A nanobody against a flavin reductase like protein from Reinekea

The surface covered by this nanobody was a patchwork. On one side lay strand residues offering an acid, an arginine and a tyrosine. Beside them were a bit of helix and a run of loop in which hydrophobic side chains mingled with aspartates. The target was a flavin reductase like domain-containing protein from Reinekea, possibly just one domain of it, and the binder was a 113-residue VHH. No experiment backs the binding outcomes described here; they are predictions, as are the structures.

Target sequence: MWRMHVDFTHLAKAEAYRLLTHTVLPRPIAWVLTENENRSYNLAPFSYFNMVSSDPGLLMISVGHKRDGSKKDTWANIERRRRCVVHIASGQHLSAVNETARSLPAEASELVAIDASLIDEPGFDLPRLSACAVAFDCQLYDLHLLGDGPQAVIYLQVKAAYLADELLVNDPTTPDAQALDPLARLGGDDYAQLGTITGLPRPG

Starting nanobody: QVQLQESGGGLVQAGGSLRLSCAASGNIFENNPMGWYRQAPGKEREFVAAIKWDGTTDYADSVKGRFTISRDNAKNTVYLQMNSLKPEDTAVYYCASIYNGYWGQGTQVTVSS

A model of the two together, with the target as the first chain:
């Protein structure tokens, strides 16, 4: 029987991972496009992702290493190129998102495996996925190495955004959450989508 | 089904020229940047040149000034004019539809000294 109190001071790394990833839920997914050294494109999902600040507009992702101990391609590409495009994945993208989590050799592209297309967006430095309703043109803001792994916490300044017209049908200034239908990561192999949305006015 | 088909490779003496062609299906050519990559034996595939739909070009430093990429949008065809060829240009050259991630089968270019 599980205890009501868990002391992390002596908890094994795998147990800490399991508890955190099964309790910090739901996690939004950053579907991150980066440019490889050979100017092909990498696309990978990250669920250690959140907004950080509005002034400046900042996102963060936390990225680890490949199984062979080298930096994940997203991390290496952002350090070198200093730009990426962060997409918000929707429920319809579940299979494609999962497939792009596969570890591939450097310079490989996930686009063929998922039959995805890129498109130029006016004002973006890199292309975006044509199928995603939200894309952020990002610039490397800061990077912190944390822990013994280490994890790279990568801070990304949003320079521009693409928003699909269907998000803005009811309000041209406010994207609609149901229309976006964001895909979220749960623990293990599980994903989720939005359930019931309840509005409640903020107090005061 | 074949979506990209390269041609025009062959054997040429150093200092010579070759022109590569790549015929593409319209669905992977229109509104897409097209590119040329190459792979020499024992080396990783490297970028050579790219051309966007609007005609904007980009080149690897090693070929700048010697190679010219162009496209004929009416024929769904991209070209690589290679001048002043050097033995280090010897490689299999691949055509790519960059935003779709599709590659051709490649054409061999061999530059003899």
């Amino acid at each position: 029987m599980w205890r009501m109190h868990v002391d992390f001071t002596h908890l094994a790394k795998a147990e800490a991972y399991r508890l955190l990833t099964h309790t910090v839920l739901p996690r939004p997914i950053a579907w991150v496009l980066t440019e490889n050294e050979n100017r092909s494109y990498n696309l990978a999902p990250f669920s250690y992702f959140n907004m950080v600040s509005s002034d400046p507009g900042l996102l963060m992702i936390s990225v680890g290493h490949k199984r062979d101990g080298s930096k994940k391609d997203t991390w290496a590409n952002i350090e070198r190129r200093r730009r990426c495009v962060v997409h918000i994945a929707s429920g319809q993208h579940l299979s494609a998102v999962n497939e792009t989590a596969r570890s591939l050799p450097a310079e490989a592209s996930e686009l063929v495996a998922i039959d995805a297309s890129l498109i130029d967006e006016p004002g973006f430095d890199l292309p975006r996925l044509s199928a995603c309703a939200v894309a952020f043109d990002c610039q490397l803001y800061d990077l912190h190495l944390l822990g013994d792994g280490p994890q790279a916490v990568i801070y990304l300044q949003v320079k521009a955004a693409y928003l699909a017209d269907e998000l803005l049908v009811n309000d041209p200034t406010t994207p609609d959450a149901q229309a976006l239908d964001p895909l979220a990561r749960l623990g293990g192999d599980d994903y989720a989508q939005l359930g019931t949305i309840t509005g409640l006015p903020r107090p005061g | 089904q074949v979506q990209l088909q390269e041609s025009g490779g062959g054997l040429v003496q150093a200092g010579g020229s070759l022109r590569l062609s790549c015929a593409a299906s319209g669905n992977i050519f229109e509104n897409n940047p097209m590119g040329w990559y190459r792979q020499a034996p024992g080396k990783e595939r490297e970028f050579v040149a790219a051309i966007k739909w609007d005609g904007t070009t980009d080149y690897a430093d090693s070929v700048k000034g010697r190679f010219t990429i162009s496209r004929d949008n009416a024929k769904n065809t991209v070209y690589l004019q290679m001048n002043s060829l050097k033995p280090e240009d010897t490689a299999v050259y691949y055509c790519a539809s960059i935003y779709n991630g599709y590659w051709g089968q490649g054409t061999q270019v061999t530059v003899s000294s």

Residues were numbered sequentially along each chain, without an antibody numbering scheme. In the starting model, the binder's framework Tyr37 hydrogen-bonded to the backbone of target Asn38, and framework Phe47 rested against target Asn38 and Arg39. Asp58 in CDR2 formed a salt bridge with that arginine. In CDR3, Ile98 leaned on target Tyr41, while Tyr99 lay among target Tyr41, Leu118, Ile119, Asp120 and Pro127. Tyr99 also hydrogen-bonded to Asp120 and, backbone to backbone, to Leu118.

A script chose the mutations, all in the binder. Each mutant was built from and compared with the parent, meaning the best design up to that point.

1. The mutant combining K52I, Y99R and G101L gave a large predicted loss. In the parent, Lys52 in CDR2 had no lasting contact and Gly101 in CDR3 only grazed target Val112, but Tyr99 sat in a largely hydrophobic patch. Arginine may have suited that patch poorly, even with target Asp120 nearby. The mutant could not be placed reliably on the target, and no one mutation could be blamed.

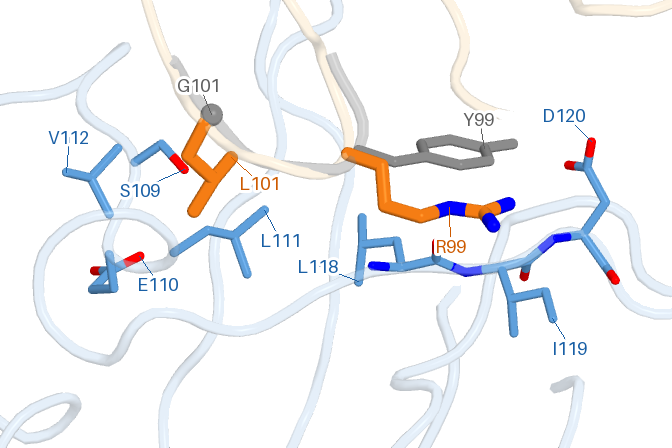
Y99R and G101L overlaid on the parent's pose near target Leu111, Val112, Leu118 and Asp120, with old side chains gray, new ones orange and target residues blue. In every panel, a dashed line is a polar contact in that particular model; the text follows the consensus of the predictions, so the two can differ.

2. F29L, N31G and T56G together also produced a large predicted loss. None of these positions, the first two in CDR1 and the third in CDR2, had held a steady contact, yet the modelled binding mode became uncertain. Contacts did not explain this. The new glycines may have loosened the loops, or Phe29 may have supported the shape of CDR1.

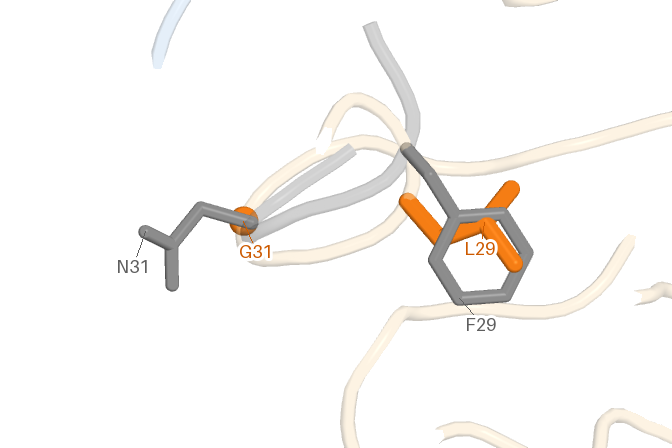
N31G and F29L overlaid on the parent's pose, with no target residue near enough to be drawn.

3. A large predicted loss followed D58Q, I98Y and N100P. Glutamine removed the charge that had paired with target Arg39, and tyrosine added bulk where Ile98 had met target Tyr41. Proline constrained the CDR3 backbone at a position that had only brushed target Leu111, Val112, Ala116 and Ser117. Any of these could have mattered, and no dependable pose emerged to distinguish them.

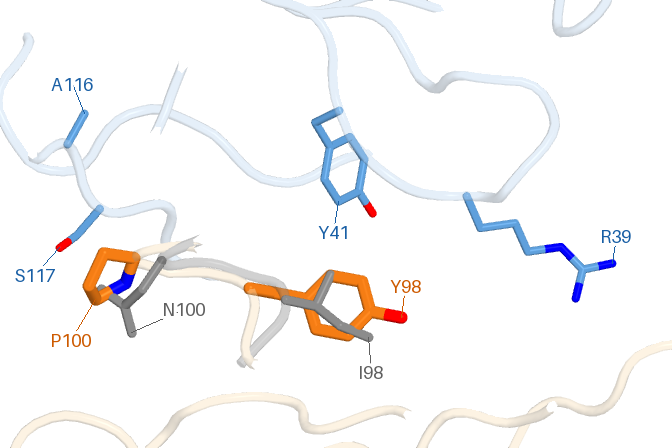
I98Y and N100P overlaid on the parent's pose beside target Arg39, Tyr41, Ala116 and Ser117.

4. With N100Y and G101L, the predicted loss was again large. Both original CDR3 residues had skimmed the target's helix around Val112. Larger hydrophobic side chains might have extended that contact, but the mutant found no convincing placement. Perhaps the pair was too bulky for this edge of the site.

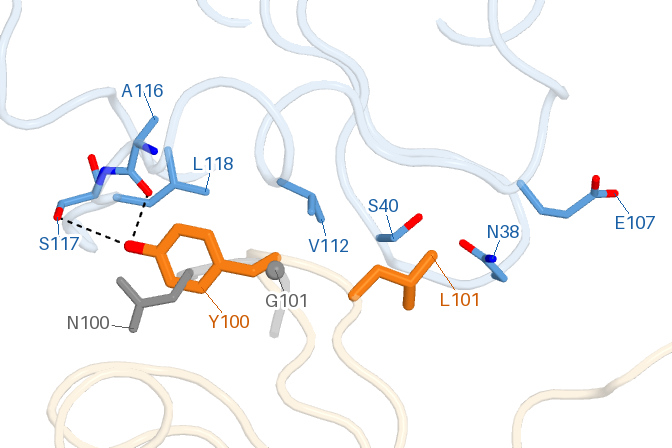
N100Y and G101L with target residues including Ser40, Val112, Ala116 and Leu118.

5. D58E alone brought a predicted loss. Glutamate still formed the salt bridge with target Arg39, so the contacts offered no direct explanation. Its extra methylene may have made the pairing less well aligned or more costly to hold still. Keeping the charge was not enough to match aspartate.

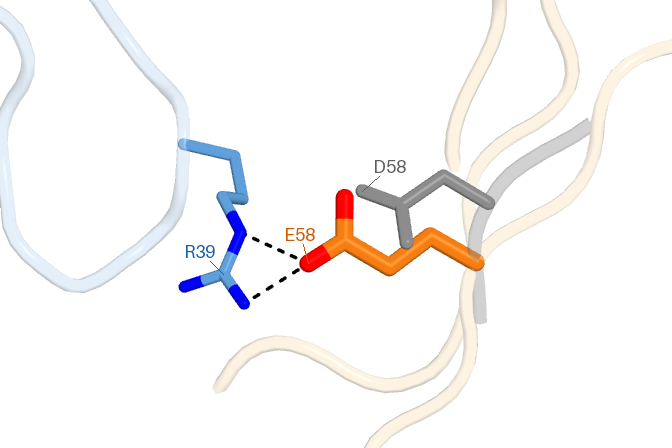
D58E beside target Arg39.

6. The single mutation Y99V caused a large predicted loss. Tyrosine had reached from target Tyr41 across Leu118, Ile119 and Pro127 while hydrogen-bonding to Asp120. Valine is hydrophobic too, but short and without a ring or hydroxyl, and the model no longer settled on a pose. Because nothing else changed, this pointed to the Tyr99 side chain as an anchor.

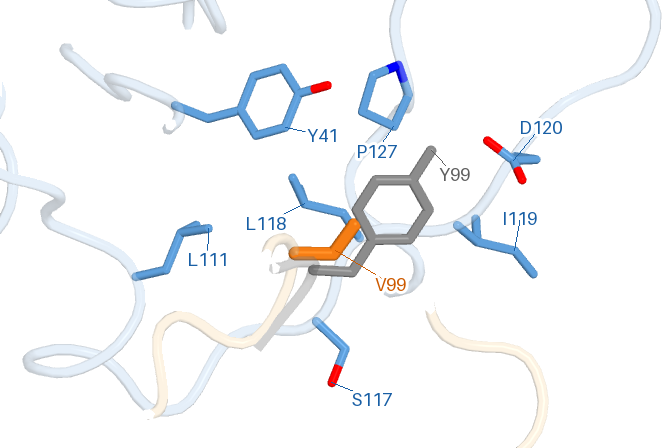
Y99V overlaid on the parent's pose among target Tyr41, Leu118, Ile119, Asp120 and Pro127.

7. P33R with Y59H yielded a predicted gain. Pro33 in CDR1 had made no steady contact, whereas arginine formed a salt bridge with target Glu35 and a hydrogen bond to target Tyr41. In CDR2, His59 only grazed target Arg39, as tyrosine had. There were apparent costs: Arg33 came close to the like charge of Arg39, and binder Tyr99 lost its backbone hydrogen bond to target Leu118. The new polar contacts were the likeliest source of the gain, although neither mutation was tested alone. Both were carried forward in the new parent.

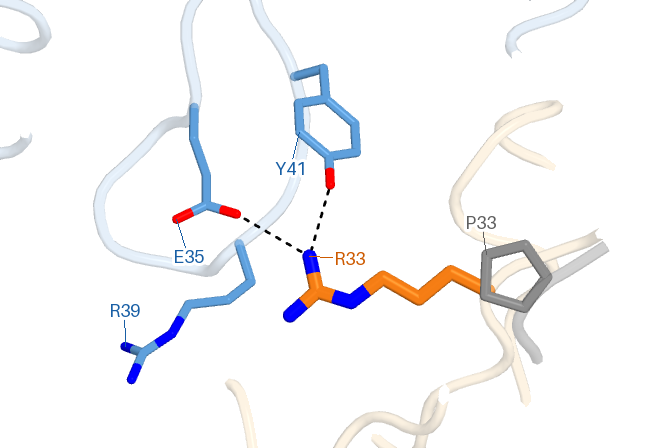
P33R with target Glu35, Arg39 and Tyr41.

8. Changing CDR3 with I98W, Y99L and Y102V led to a large predicted loss. Tryptophan demanded more room where Ile98 had met target Tyr41, and leucine took away the ring and hydroxyl of Tyr99. Tyr102 had no regular partner on the target. The pose became unreliable, consistent with removal of the anchor, though the other mutations may have contributed.

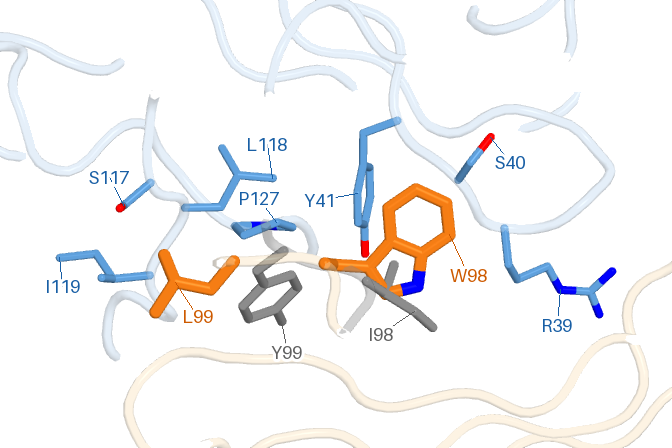
Y99L and I98W overlaid on the parent's pose near target Arg39, Tyr41, Leu118, Ile119 and Pro127.

9. For D58Y plus Y99T, the result was a large predicted loss. The first mutation removed the acid facing target Arg39. The second put a short, branched residue in the Tyr99 patch, where its hydroxyl could hardly have had the same reach. With both contact points altered, the complex could not be modelled with confidence.

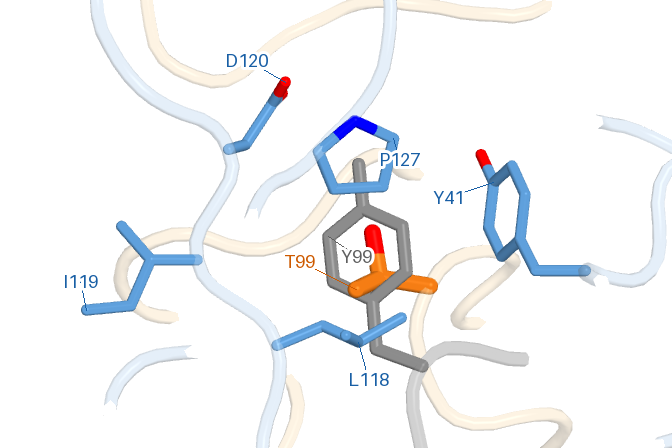
Y99T with target Tyr41, Leu118, Ile119, Asp120 and Pro127.

10. R33F, Y99F and Y102H came out as a large predicted loss. Phenylalanine at 33 could not reproduce the bonds to target Glu35 and Tyr41. At 99 it kept the ring but lacked the hydroxyl, the probable partner of target Asp120. Position 102 had been out of steady contact. No trustworthy pose resulted, and the accompanying mutations left the value of that hydroxyl unresolved.

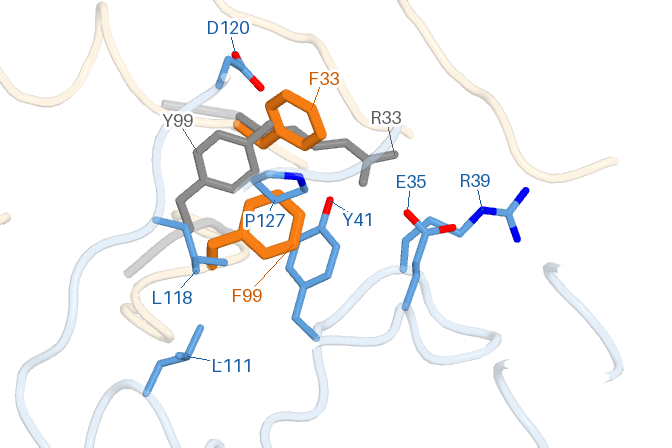
Y99F and R33F overlaid on the parent's pose near target Glu35, Arg39, Tyr41, Leu118 and Asp120.

11. The combination R33K, K52S and D58N suffered a large predicted loss. Lysine kept the charge that had faced target Glu35, but lacked arginine's broad hydrogen-bonding group. Serine shortened a side chain that had lightly touched target Asp120 and Asp125, and asparagine neutralized the partner of target Arg39. Although Tyr99 remained, the placement was uncertain, suggesting that it needed support from the charged residues.

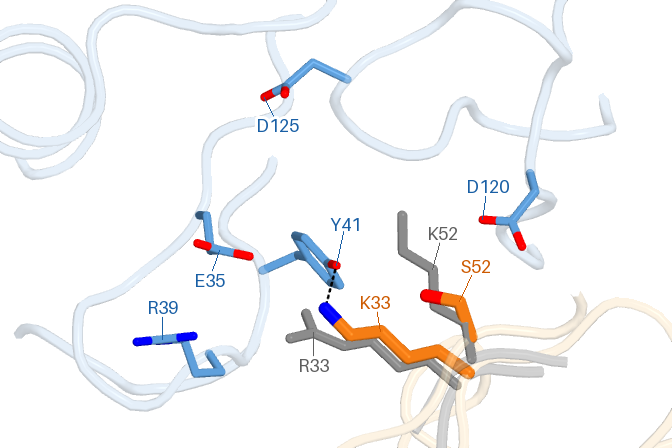
R33K and K52S with target Glu35, Arg39, Tyr41, Asp120 and Asp125.

12. I98L, G101D and Y102I delivered a predicted gain. Leucine lay against target Arg39, where isoleucine had leaned on Tyr41; the hydrocarbon stretch of an arginine can make a good hydrophobic partner. Asp101 rested on target Val112, which glycine had merely brushed, and position 102 still had no steady contact. A better fit of CDR3 was a plausible reason, but the credit could not be divided. All three mutations passed into the new parent, in which binder Lys52 also hydrogen-bonded to the backbone of target Asp125.

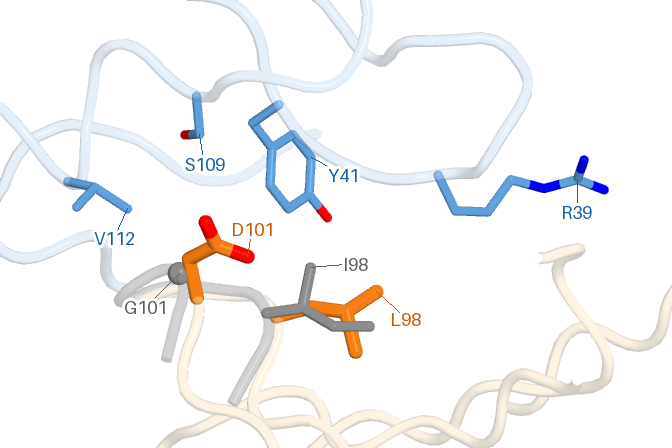
I98L and G101D with target Arg39, Tyr41, Ser109 and Val112.

13. D58Q, L98E and Y99I registered a large predicted loss. The salt bridge to target Arg39 moved to Glu98, leaving Gln58 with a hydrogen bond to that residue. Ile99 still met target Leu118, Ile119, Asp120 and Pro127, but lost the Tyr41 contact and the hydrogen bond to Asp120. Elsewhere, binder Asn31 gained a backbone bond to Asp120, and binder Tyr37 traded its bond to Asn38 for contact and a hydrogen bond with Arg39. Binder Arg33 and Lys52 lost their hydrogen bonds to Tyr41 and Asp125. The new interactions apparently could not replace the old arrangement.

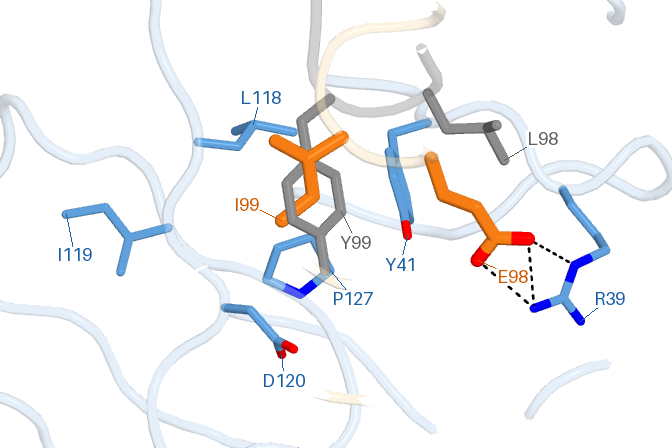
Y99I and L98E with target Arg39, Tyr41, Leu118, Ile119, Asp120 and Pro127.

14. On its own, L98Q resulted in a predicted loss. Glutamine exchanged leucine's packing against target Arg39 for a hydrogen bond to its backbone. The backbone of binder Trp53 gained a hydrogen bond to target Asp120, while binder Arg33 again approached the positive charge of Arg39. Leucine's nonpolar fit seemed to be worth more than the added bonds.

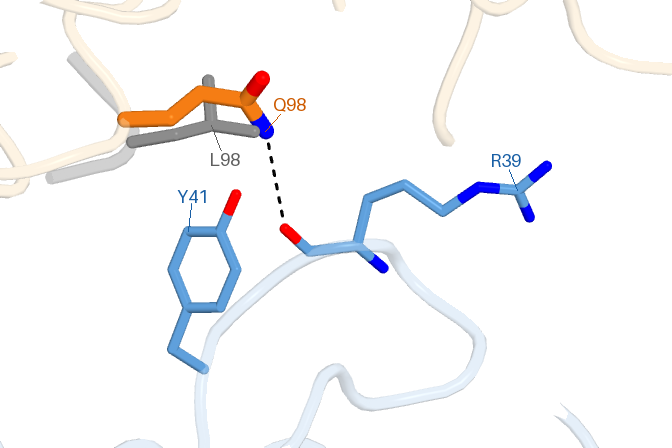
L98Q beside target Arg39 and Tyr41.

15. A large predicted loss came with K52R, Y99H and D101Y. Arg52 bonded to the backbone of target Phe124 as well as Asp125. His99 kept the loop contacts and the Asp120 hydrogen bond and added one to the backbone of Leu118, but no longer reached Tyr41. Tyr101 spread over target Ser40, Leu111 and Val112 and bonded to the backbone of Tyr41. Binder Trp53 also bonded to Asp120. Against all this, like charges drew together: binder Arg33 with target Arg39, and binder Asp58 with target Glu35. These pairings and the missing ring contact may have contributed, but the contacts hardly explained the size of the loss.

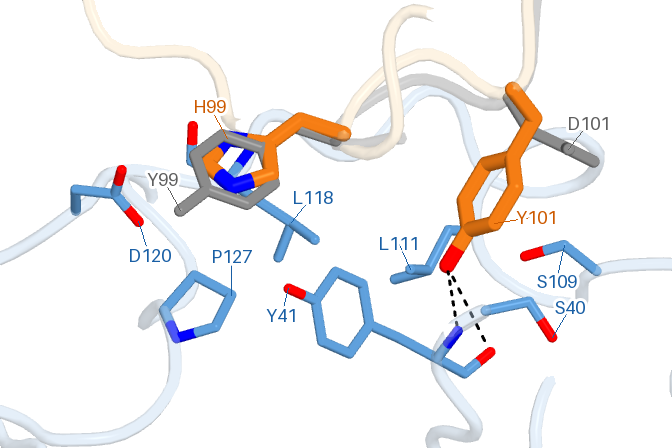
Y99H and D101Y with target residues including Ser40, Tyr41, Leu111, Leu118 and Asp120.

16. D101P by itself achieved a predicted gain. Proline rested on target Val112 just as aspartate had, and the only new feature was a seemingly unfavorable approach of binder Asp58 to target Glu35. A compact, uncharged ring probably suited the valine better than a carboxylate, and it may have steadied CDR3. This mutant became the parent.

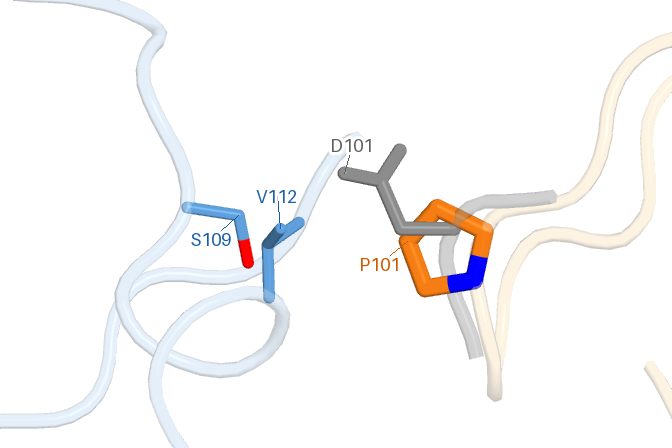
D101P beside target Ser109 and Val112.

17. F29L, N31G and L98I ended in a large predicted loss. Position 29 stayed out of steady contact, and position 31 still only brushed target Asp120. Restoring isoleucine at 98 moved its contact from target Arg39 back to Tyr41, and binder Arg33 again lay near Arg39. That shift may have hurt, but both CDR1 mutations had also appeared in mutant 2, so an effect on loop shape was also plausible.

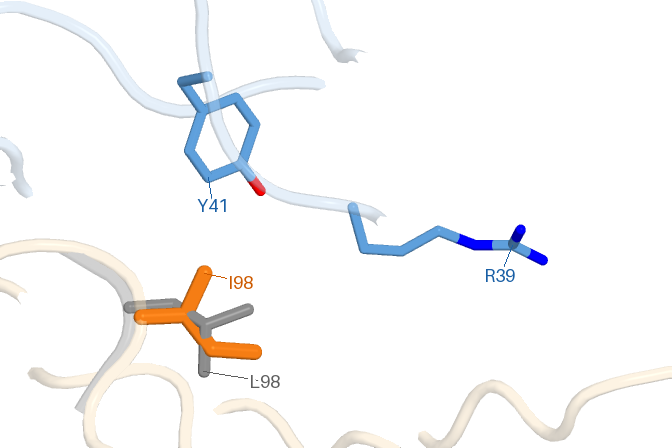
L98I beside target Arg39 and Tyr41.

The best design overall was mutant 16, which carried P33R, Y59H, I98L, G101P and Y102I relative to the start. It represented a large predicted gain over the starting nanobody, and its interface was modelled with confidence.

Final nanobody: QVQLQESGGGLVQAGGSLRLSCAASGNIFENNRMGWYRQAPGKEREFVAAIKWDGTTDHADSVKGRFTISRDNAKNTVYLQMNSLKPEDTAVYYCASLYNPIWGQGTQVTVSS

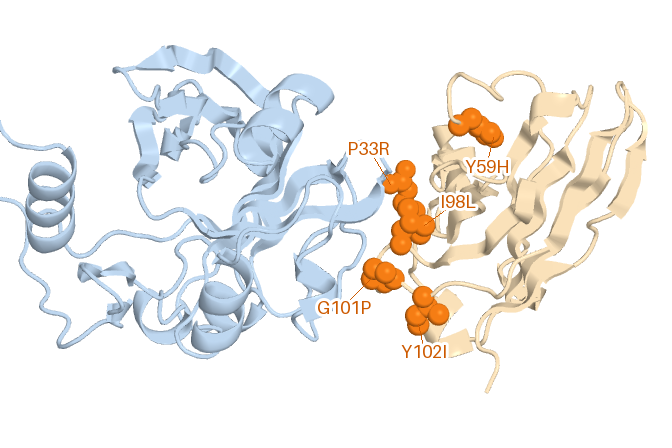
The whole final complex, with the target pale blue, the binder pale orange and side chains that differ from the start shown as orange spheres.

For this target, the predictions favored tyrosine at binder position 99, spanning target Tyr41 and the loop residues Leu118, Ile119 and Pro127 while hydrogen-bonding to Asp120. Every mutant that replaced it showed a large predicted loss, although only valine was tested alone. Along the strands, they favored complementary charges: arginine at binder 33 for target Glu35 and Tyr41, and aspartate, in preference to glutamate, at binder 58 for target Arg39. They also favored leucine at binder 98 against Arg39 and a compact proline at 101 against Val112. Binder Tyr37 and Phe47 covered target Asn38, and Lys52 reached the backbone of Asp125, but their separate contributions were untested, as were those of His59 and Ile102.

The predictions argued against neutralizing position 58, making 98 polar, putting bulky residues at 100 and 101, or changing Phe29 and Asn31 together, though much of that evidence came from combined mutations. Extra hydrogen bonds brought no predicted benefit when they came at the expense of the packing at binder positions 98 and 99.